Client: The target is 2-amino-4-hydroxy-6-hydroxymethyldihydropteridine pyrophosphokinase from an unclassified Porphyromonas.

Target sequence: MTLRANGIHWMVLTIGSNTDAPRHVAYVERALGEHFSVCKATQPVQTAPIDFPYASADFTNIVLVAKTTLSQNEVYTILKQLETDCGRTPQSRQIHPELVPMDLDLIVWDGEVCKPRDLTRPYVQSGLAALGVEITDEH

Starting minibinder: MEFVFHIDGLTEEEKEYAVSAIESPPDHTVIFDLSGLTEESRSFFNVAFFLALDRGIKIILRRK

The predicted pose of the binder on its target:
Amino acid sequence: MTLRANGIHWMVLTIGSNTDAPRHVAYVERALGEHFSVCKATQPVQTAPIDFPYASADFTNIVLVAKTTLSQNEVYTILKQLETDCGRTPQSRQIHPELVPMDLDLIVWDGEVCKPRDLTRPYVQSGLAALGVEITDEH
Amino acid sequence: MEFVFHIDGLTEEEKEYAVSAIESPPDHTVIFDLSGLTEESRSFFNVAFFLALDRGIKIILRRK
């Protein structure tokens, strides 16, 4: 193998927004492409809120597979900054908990499931399948 | 048609075979068995995974 792949990580990210979603999703998609190498991404889909205790608008969701040379913690830092850029802050969560301008999640990192509950959600499974990927604990 | 790859402990010859199988027509399903995945084998798994992803081959990752 002539190309060294040390330090290259792959990940599954999800995008969610129920507030001004076209603008926030466009911003985040651009920023993710600047920070990471996005390999594949689904079309945006509208979903009803899942495990969300507030009456709210539907979510726009995207599932994407990306790679990076950054550490997992650096990825978390970037995702949190992008959420903040869209207006999701501790204060906004207290004042307007039903409004989610941006929710960025790291679902899978190098084959390890970071958020097992999220992975089981229908839109995540459907999104991964649309990208040609299935992740299972079974044999 | 399905190809199953156990990622741990591959020799360089086995890695070349895996790449060749992923690139071979006709398209097929590739199953990566990640039981026993180590830091050493992760770099090859990532290469093989992205090669399959780029070809549009259906990928199944088995974690256990």
């Amino acid at each position: 193998m002539t190309l060294r792949a040390n330090g290259i990580h792959w990940m599954v990210l999800t995008i969610g927004s129920n507030t001004d979603a076209p603008r926030h999703v466009a911003y985040v998609e651009r920023a993710l492409g600047e920070h990471f190498s996005v390999c594949k991404a689904t079309q945006p889909v509208q979903t009803a809120p899942i495990d969300f205790p507030y009456a709210s608008a539907d979510f726009t969701n995207i599932v994407l597979v990306a790679k990076t040379t950054l550490s997992q913690n650096e990825v978390y830092t970037i995702l949190k900054q992008l959420e903040t850029d869209c207006g999701r802050t501790p204060q906004s969560r207290q004042i307007h908990p039903e409004l989610v301008p941006m929710d960025l999640d790291l679902i899978v990192w190098d084959g390890e499931v970071c958020k097992p509950r999220d992975l089981t959600r229908p839109y995540v499974q459907s999104g991964l399948a649309a990208l040609g990927v299935e992740i299972t604990d079974e044999h | 048609m399905e190809f199953v790859f156990h990622i741990d402990g591959l020799t360089e010859e086995e890695k070349e075979y895996a790449v060749s199988a992923i690139e071979s027509p006709p398209d097929h399903t590739v199953i990566f068995d990640l039981s026993g995945l180590t830091e050493e084998s992760r770099s090859f798994f990532n290469v093989a995974f992205f090669l399959a992803l780029d070809r549009g081959i259906k990928i199944i990752l088995r974690r256990k």

Consultant: All structures and outcomes here come from comparing computed models, not from measurements.

Client: The first trial is E12T, at a first-helix binder residue with no steady target contact. What happens?

Consultant: Predicted binding is unchanged. Threonine makes no lasting contact either, so E12 stays.

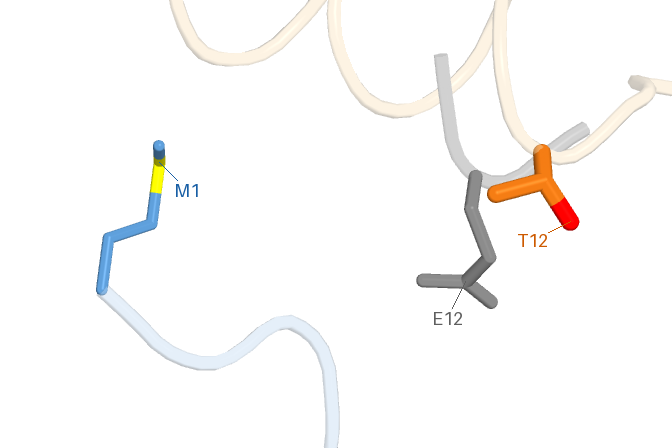
E12T with target M1; the old side chain is gray, the new one orange and target residues blue. In every panel, a dashed line is a polar contact in that particular model; some don't hold up in repeat predictions, and the text doesn't count them.

Client: What about F49L+L53M+K58E? In the binder's second helix, F49 rests on target W10, V65 and V133, and L53 on K40 and V65, its backbone hydrogen-bonding to K40. K58 grazes target G132 and E134.

Consultant: Predicted binding is sharply reduced, and the binder cannot be placed reliably. Lost hydrophobic packing is plausible, but no single change can be blamed.

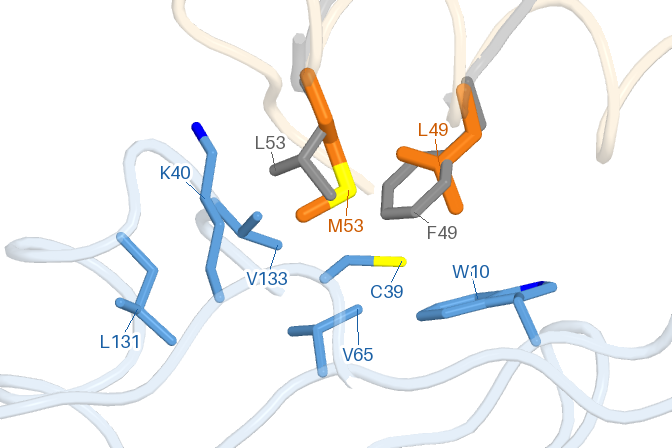
F49L and L53M with target W10, K40, V65 and V133.

Client: And N46M? The asparagine hydrogen-bonds to the backbone of target I8.

Consultant: The predicted effect is positive. Methionine lies against target A5, I8 and W10, while binder R42 trades a backbone hydrogen bond for a salt bridge with target D110. Added nonpolar contact probably outweighs the lost bond to I8. This becomes the parent sequence, on which later changes build.

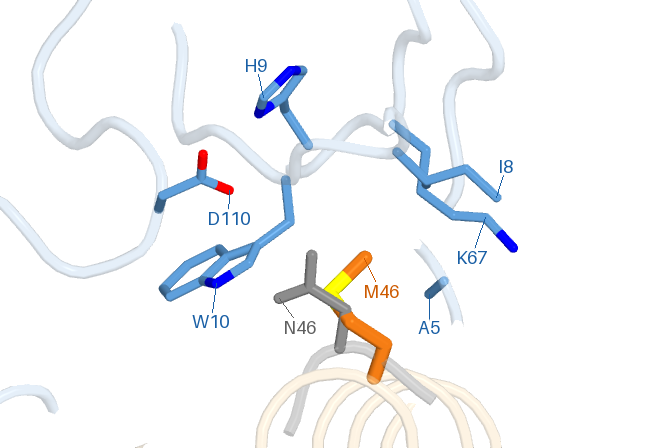
N46M with target A5, I8, W10 and D110.

Client: M46Q+F50Y replaces that methionine and F50, which contacts target W10, C39, V65 and K67.

Consultant: The pair is predicted to be very harmful, leaving no dependable binding geometry. Both changes add polar groups near target W10, where burying them may be costly.

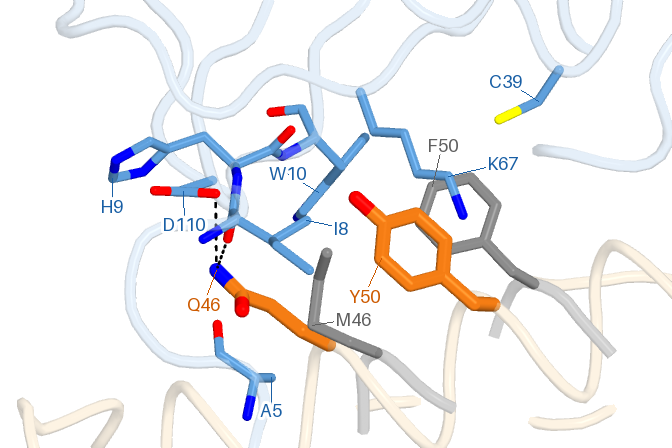
M46Q and F50Y with target I8, W10, C39 and K67.

Client: How does E12D+V47I fare? E12 brushes target M1 and T2, and V47 leans on target L3.

Consultant: It is predicted to be harmless, but is not kept. D12 has no steady partner and I47 still meets target L3, so these conservative changes apparently add little.

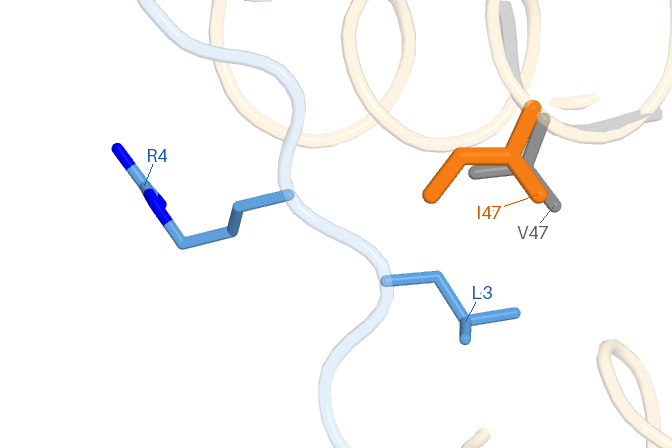
V47I with target L3 and R4.

Client: Next is E40D+I57S+R62Q. E40 and I57 skim target T2 and G132 respectively, while R62, on the binder's third strand, lies against target H139.

Consultant: Predicted binding is improved, and all three enter the parent sequence. Q62 hydrogen-bonds to target H139 and the E138 backbone, and binder K64's backbone also bonds to H139. D40 and S57 make little or no contact, so the new bonds are a likely explanation, though no change is isolated.

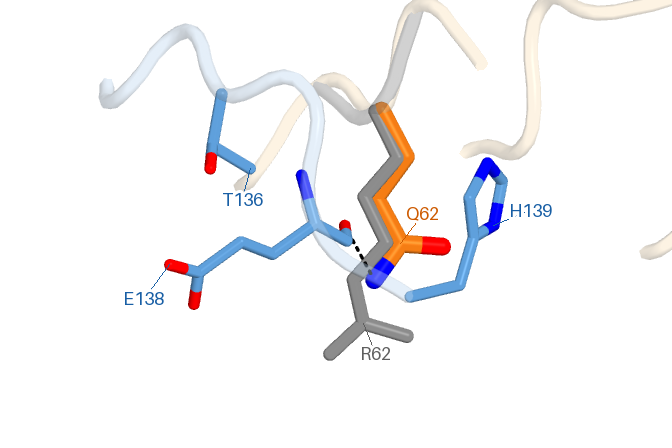
R62Q with target T136, E138 and H139.

Client: What does S43Q do? The serine only just reaches target L3, A5 and N6.

Consultant: The predicted effect is neutral, so S43 stays. Glutamine hydrogen-bonds to target N6, but binder K64 loses its bond to target H139, perhaps cancelling the gain.

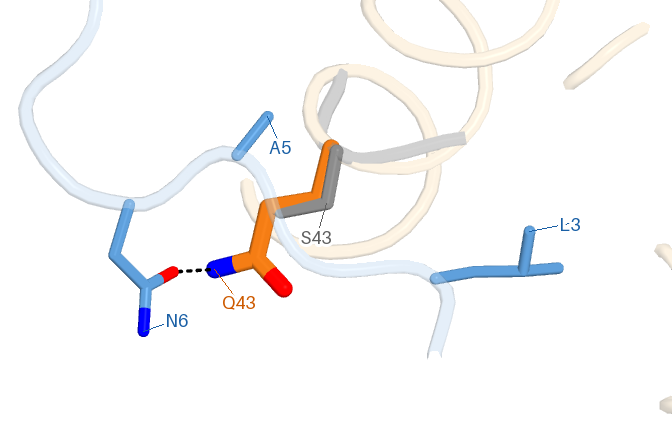
S43Q with target L3, A5 and N6.

Client: Consider V47M+F50I+I59H. V47 touches target L3, F50 meets target W10, C39 and K67, and I59 pairs backbone to backbone with target G132 and E134.

Consultant: The predicted effect is strongly negative. The modelled placement is too uncertain to reveal new contacts; helix packing, strand pairing or both may suffer.

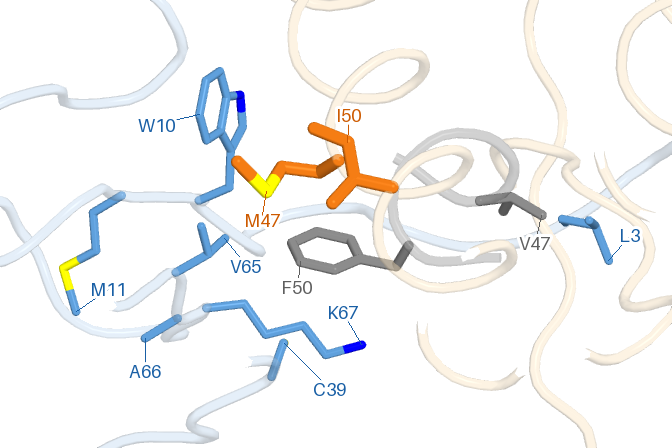
V47M and F50I overlaid on the parent's pose, with target L3, W10, C39 and K67.

Client: And I59A alone, at that same backbone pairing?

Consultant: Predicted binding is greatly reduced, although alanine keeps those hydrogen bonds. Packing shifts elsewhere, with binder Q62 no longer resting on target H139, nor R63 on target I135. The contacts don't fully explain the drop; isoleucine, which favors strands, may support the binder's own fold.

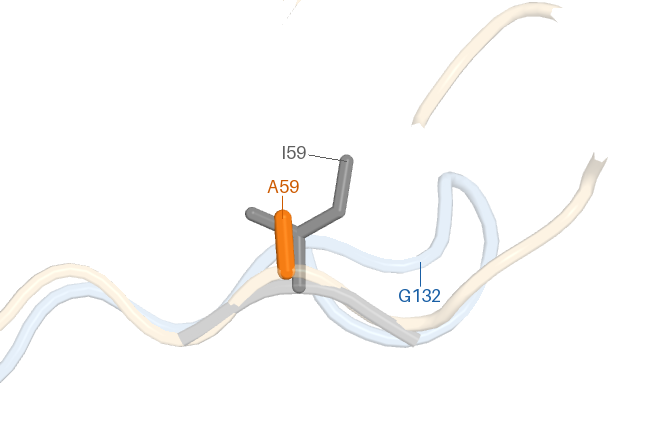
I59A with target G132.

Client: What about R42G+F45Y+F49L? R42 bonds to target D110 and the I8 backbone. Both phenylalanines contact target W10, and F49 also reaches target V65.

Consultant: Together they are predicted to be severely harmful, and no trustworthy complex emerges. Removing a salt bridge, putting glycine in a helix and disturbing the packing around W10 could each contribute.

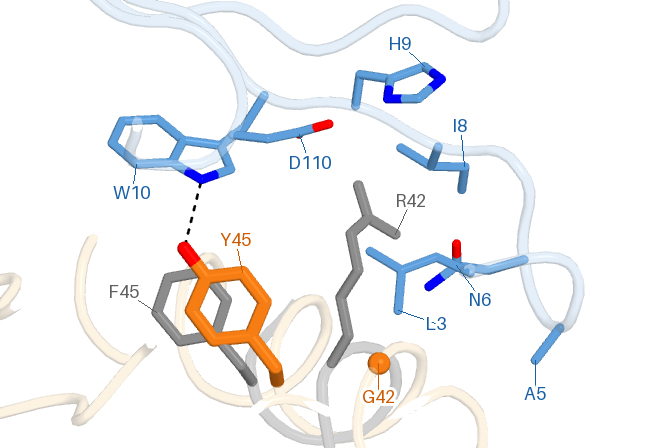
R42G and F45Y with target I8, W10 and D110.

Client: M46N restores the original residue. Methionine currently covers target A5, I8, H9 and W10.

Consultant: Predicted binding is reduced, so the parent sequence stands. Asparagine regains its bond to the I8 backbone, but methionine's packing goes, as does binder R42's salt bridge to target D110. With F50 alongside, nonpolar contact seems worth more.

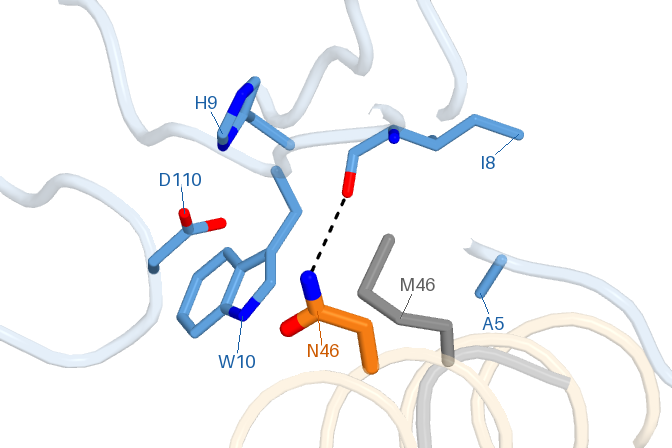
M46N with target A5, I8, H9, W10 and D110.

Client: And M46N+F50L? M46 has those same contacts, and F50 sits against target W10, C39 and K67.

Consultant: This pair is predicted to be helpful and becomes the parent sequence. L50 keeps contact with W10 and K67, N46 hydrogen-bonds to target W10, D110 and the I8 backbone, and binder R42 forms a salt bridge with target E112. Since M46N alone is unfavorable, F50L makes the difference here, perhaps because the smaller leucine lets asparagine settle among its polar partners.

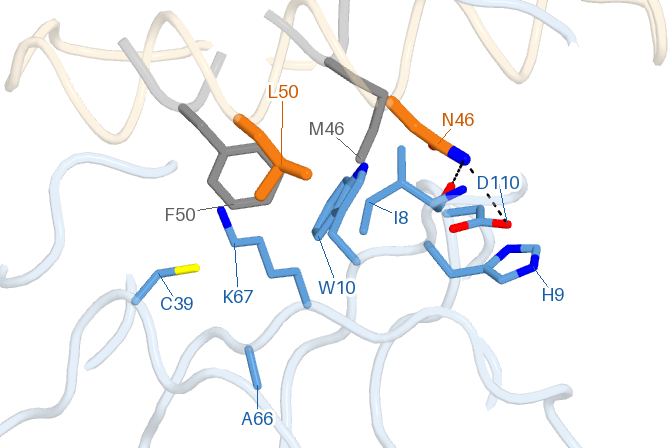
M46N+F50L with target I8, W10, K67 and D110.

Client: How about V19R+K64E? V19 has no regular target contact, while K64 rests against target D137.

Consultant: The predicted effect is negative. R19 reaches target M1 and L3, and E64 only grazes D137 and H139. Repulsion between E64 and target D137 is plausible, though V19R may share the blame.

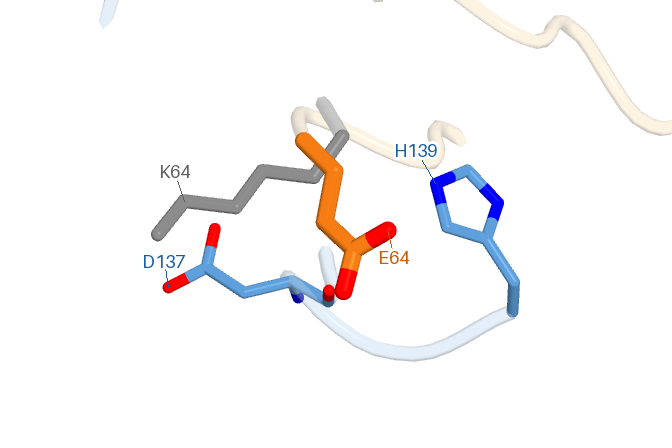
K64E with target D137 and H139.

Client: Next comes S43Q+V47E+Q62N. S43 now lacks a steady partner, V47 brushes target N6 and I8, and Q62 skims target T136, E138 and H139.

Consultant: Predicted binding is essentially unchanged, and none is kept. Q43 and N62 hydrogen-bond to the backbones of target I8 and E138 respectively, while E47 makes only glancing contact. Such peripheral bonds may merely replace bonds to water.

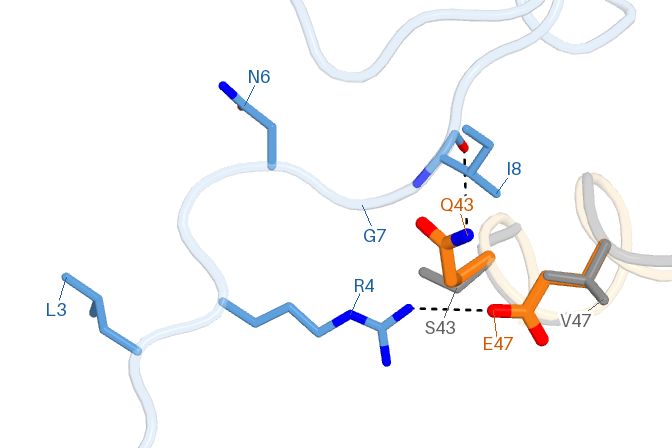
S43Q and V47E with target R4, N6, G7 and I8.

Client: And P25E+S43Q+K64R? Of these, only K64 has a consistent contact, with target D137.

Consultant: The set is predicted to be harmless, without displacing the parent sequence. E25 finds no partner, Q43 brushes target N6, and R64 grazes target D137 and H139, apparently too lightly to matter.

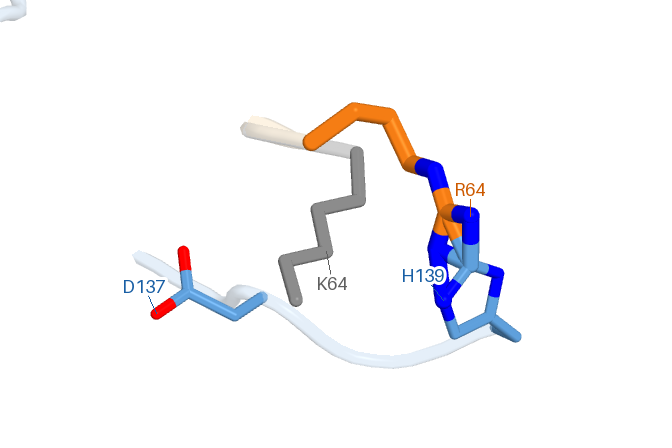
K64R with target D137 and H139.

Client: What does S43Q do alone in this parent sequence, where serine has no stable contact?

Consultant: The predicted effect is neutral. Glutamine hydrogen-bonds to the backbone of target G7, but its shifting partners across trials suggest no strongly preferred site. S43 stays.

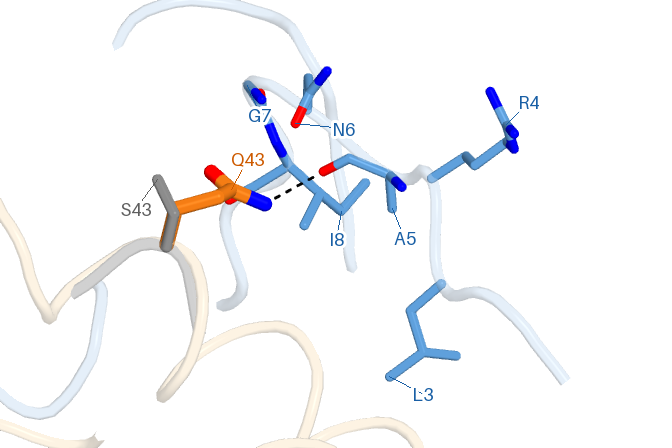
S43Q with target N6, G7 and I8.

Client: Which design is best overall?

Consultant: It carries E40D+F50L+I57S+R62Q, with position 46 back to asparagine, and its predicted binding is greatly improved over the start.

Final sequence: MEFVFHIDGLTEEEKEYAVSAIESPPDHTVIFDLSGLTEDSRSFFNVAFLLALDRGSKIILQRK

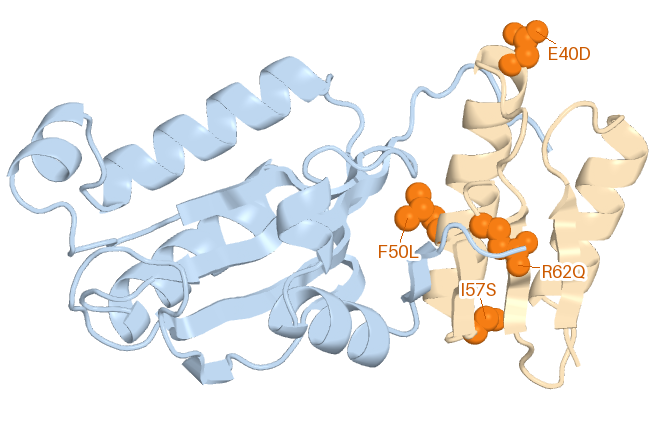
The final complex, with the target pale blue, the binder pale orange and side chains that differ from the start as orange spheres.

Client: What does this target want from a binder?

Consultant: The predictions favor a helix that surrounds target W10 with hydrophobic side chains, here binder F45, F49 and L50, with L53 covering target C39, K40 and V65. Binder positions 46 and 50 are best chosen together: methionine beats asparagine beside F50, yet asparagine with L50 does better still. R42 supplies a positive charge near target D110 and E112.

They also favor a binder strand whose I59, L61 and R63 pair with the target backbone at G132, E134 and T136. Side chains matter there too: isoleucine far outperforms alanine at 59, L61 contacts target W10 and I135, and R63 forms a salt bridge with target D137.

Binder positions 12 and 43 tolerate the changes tried without benefit. Avoid I59A and, more tentatively because the evidence comes from combined changes, shrinking F49, placing tyrosines around target W10, glycine at 42 or an acidic residue beside target D137.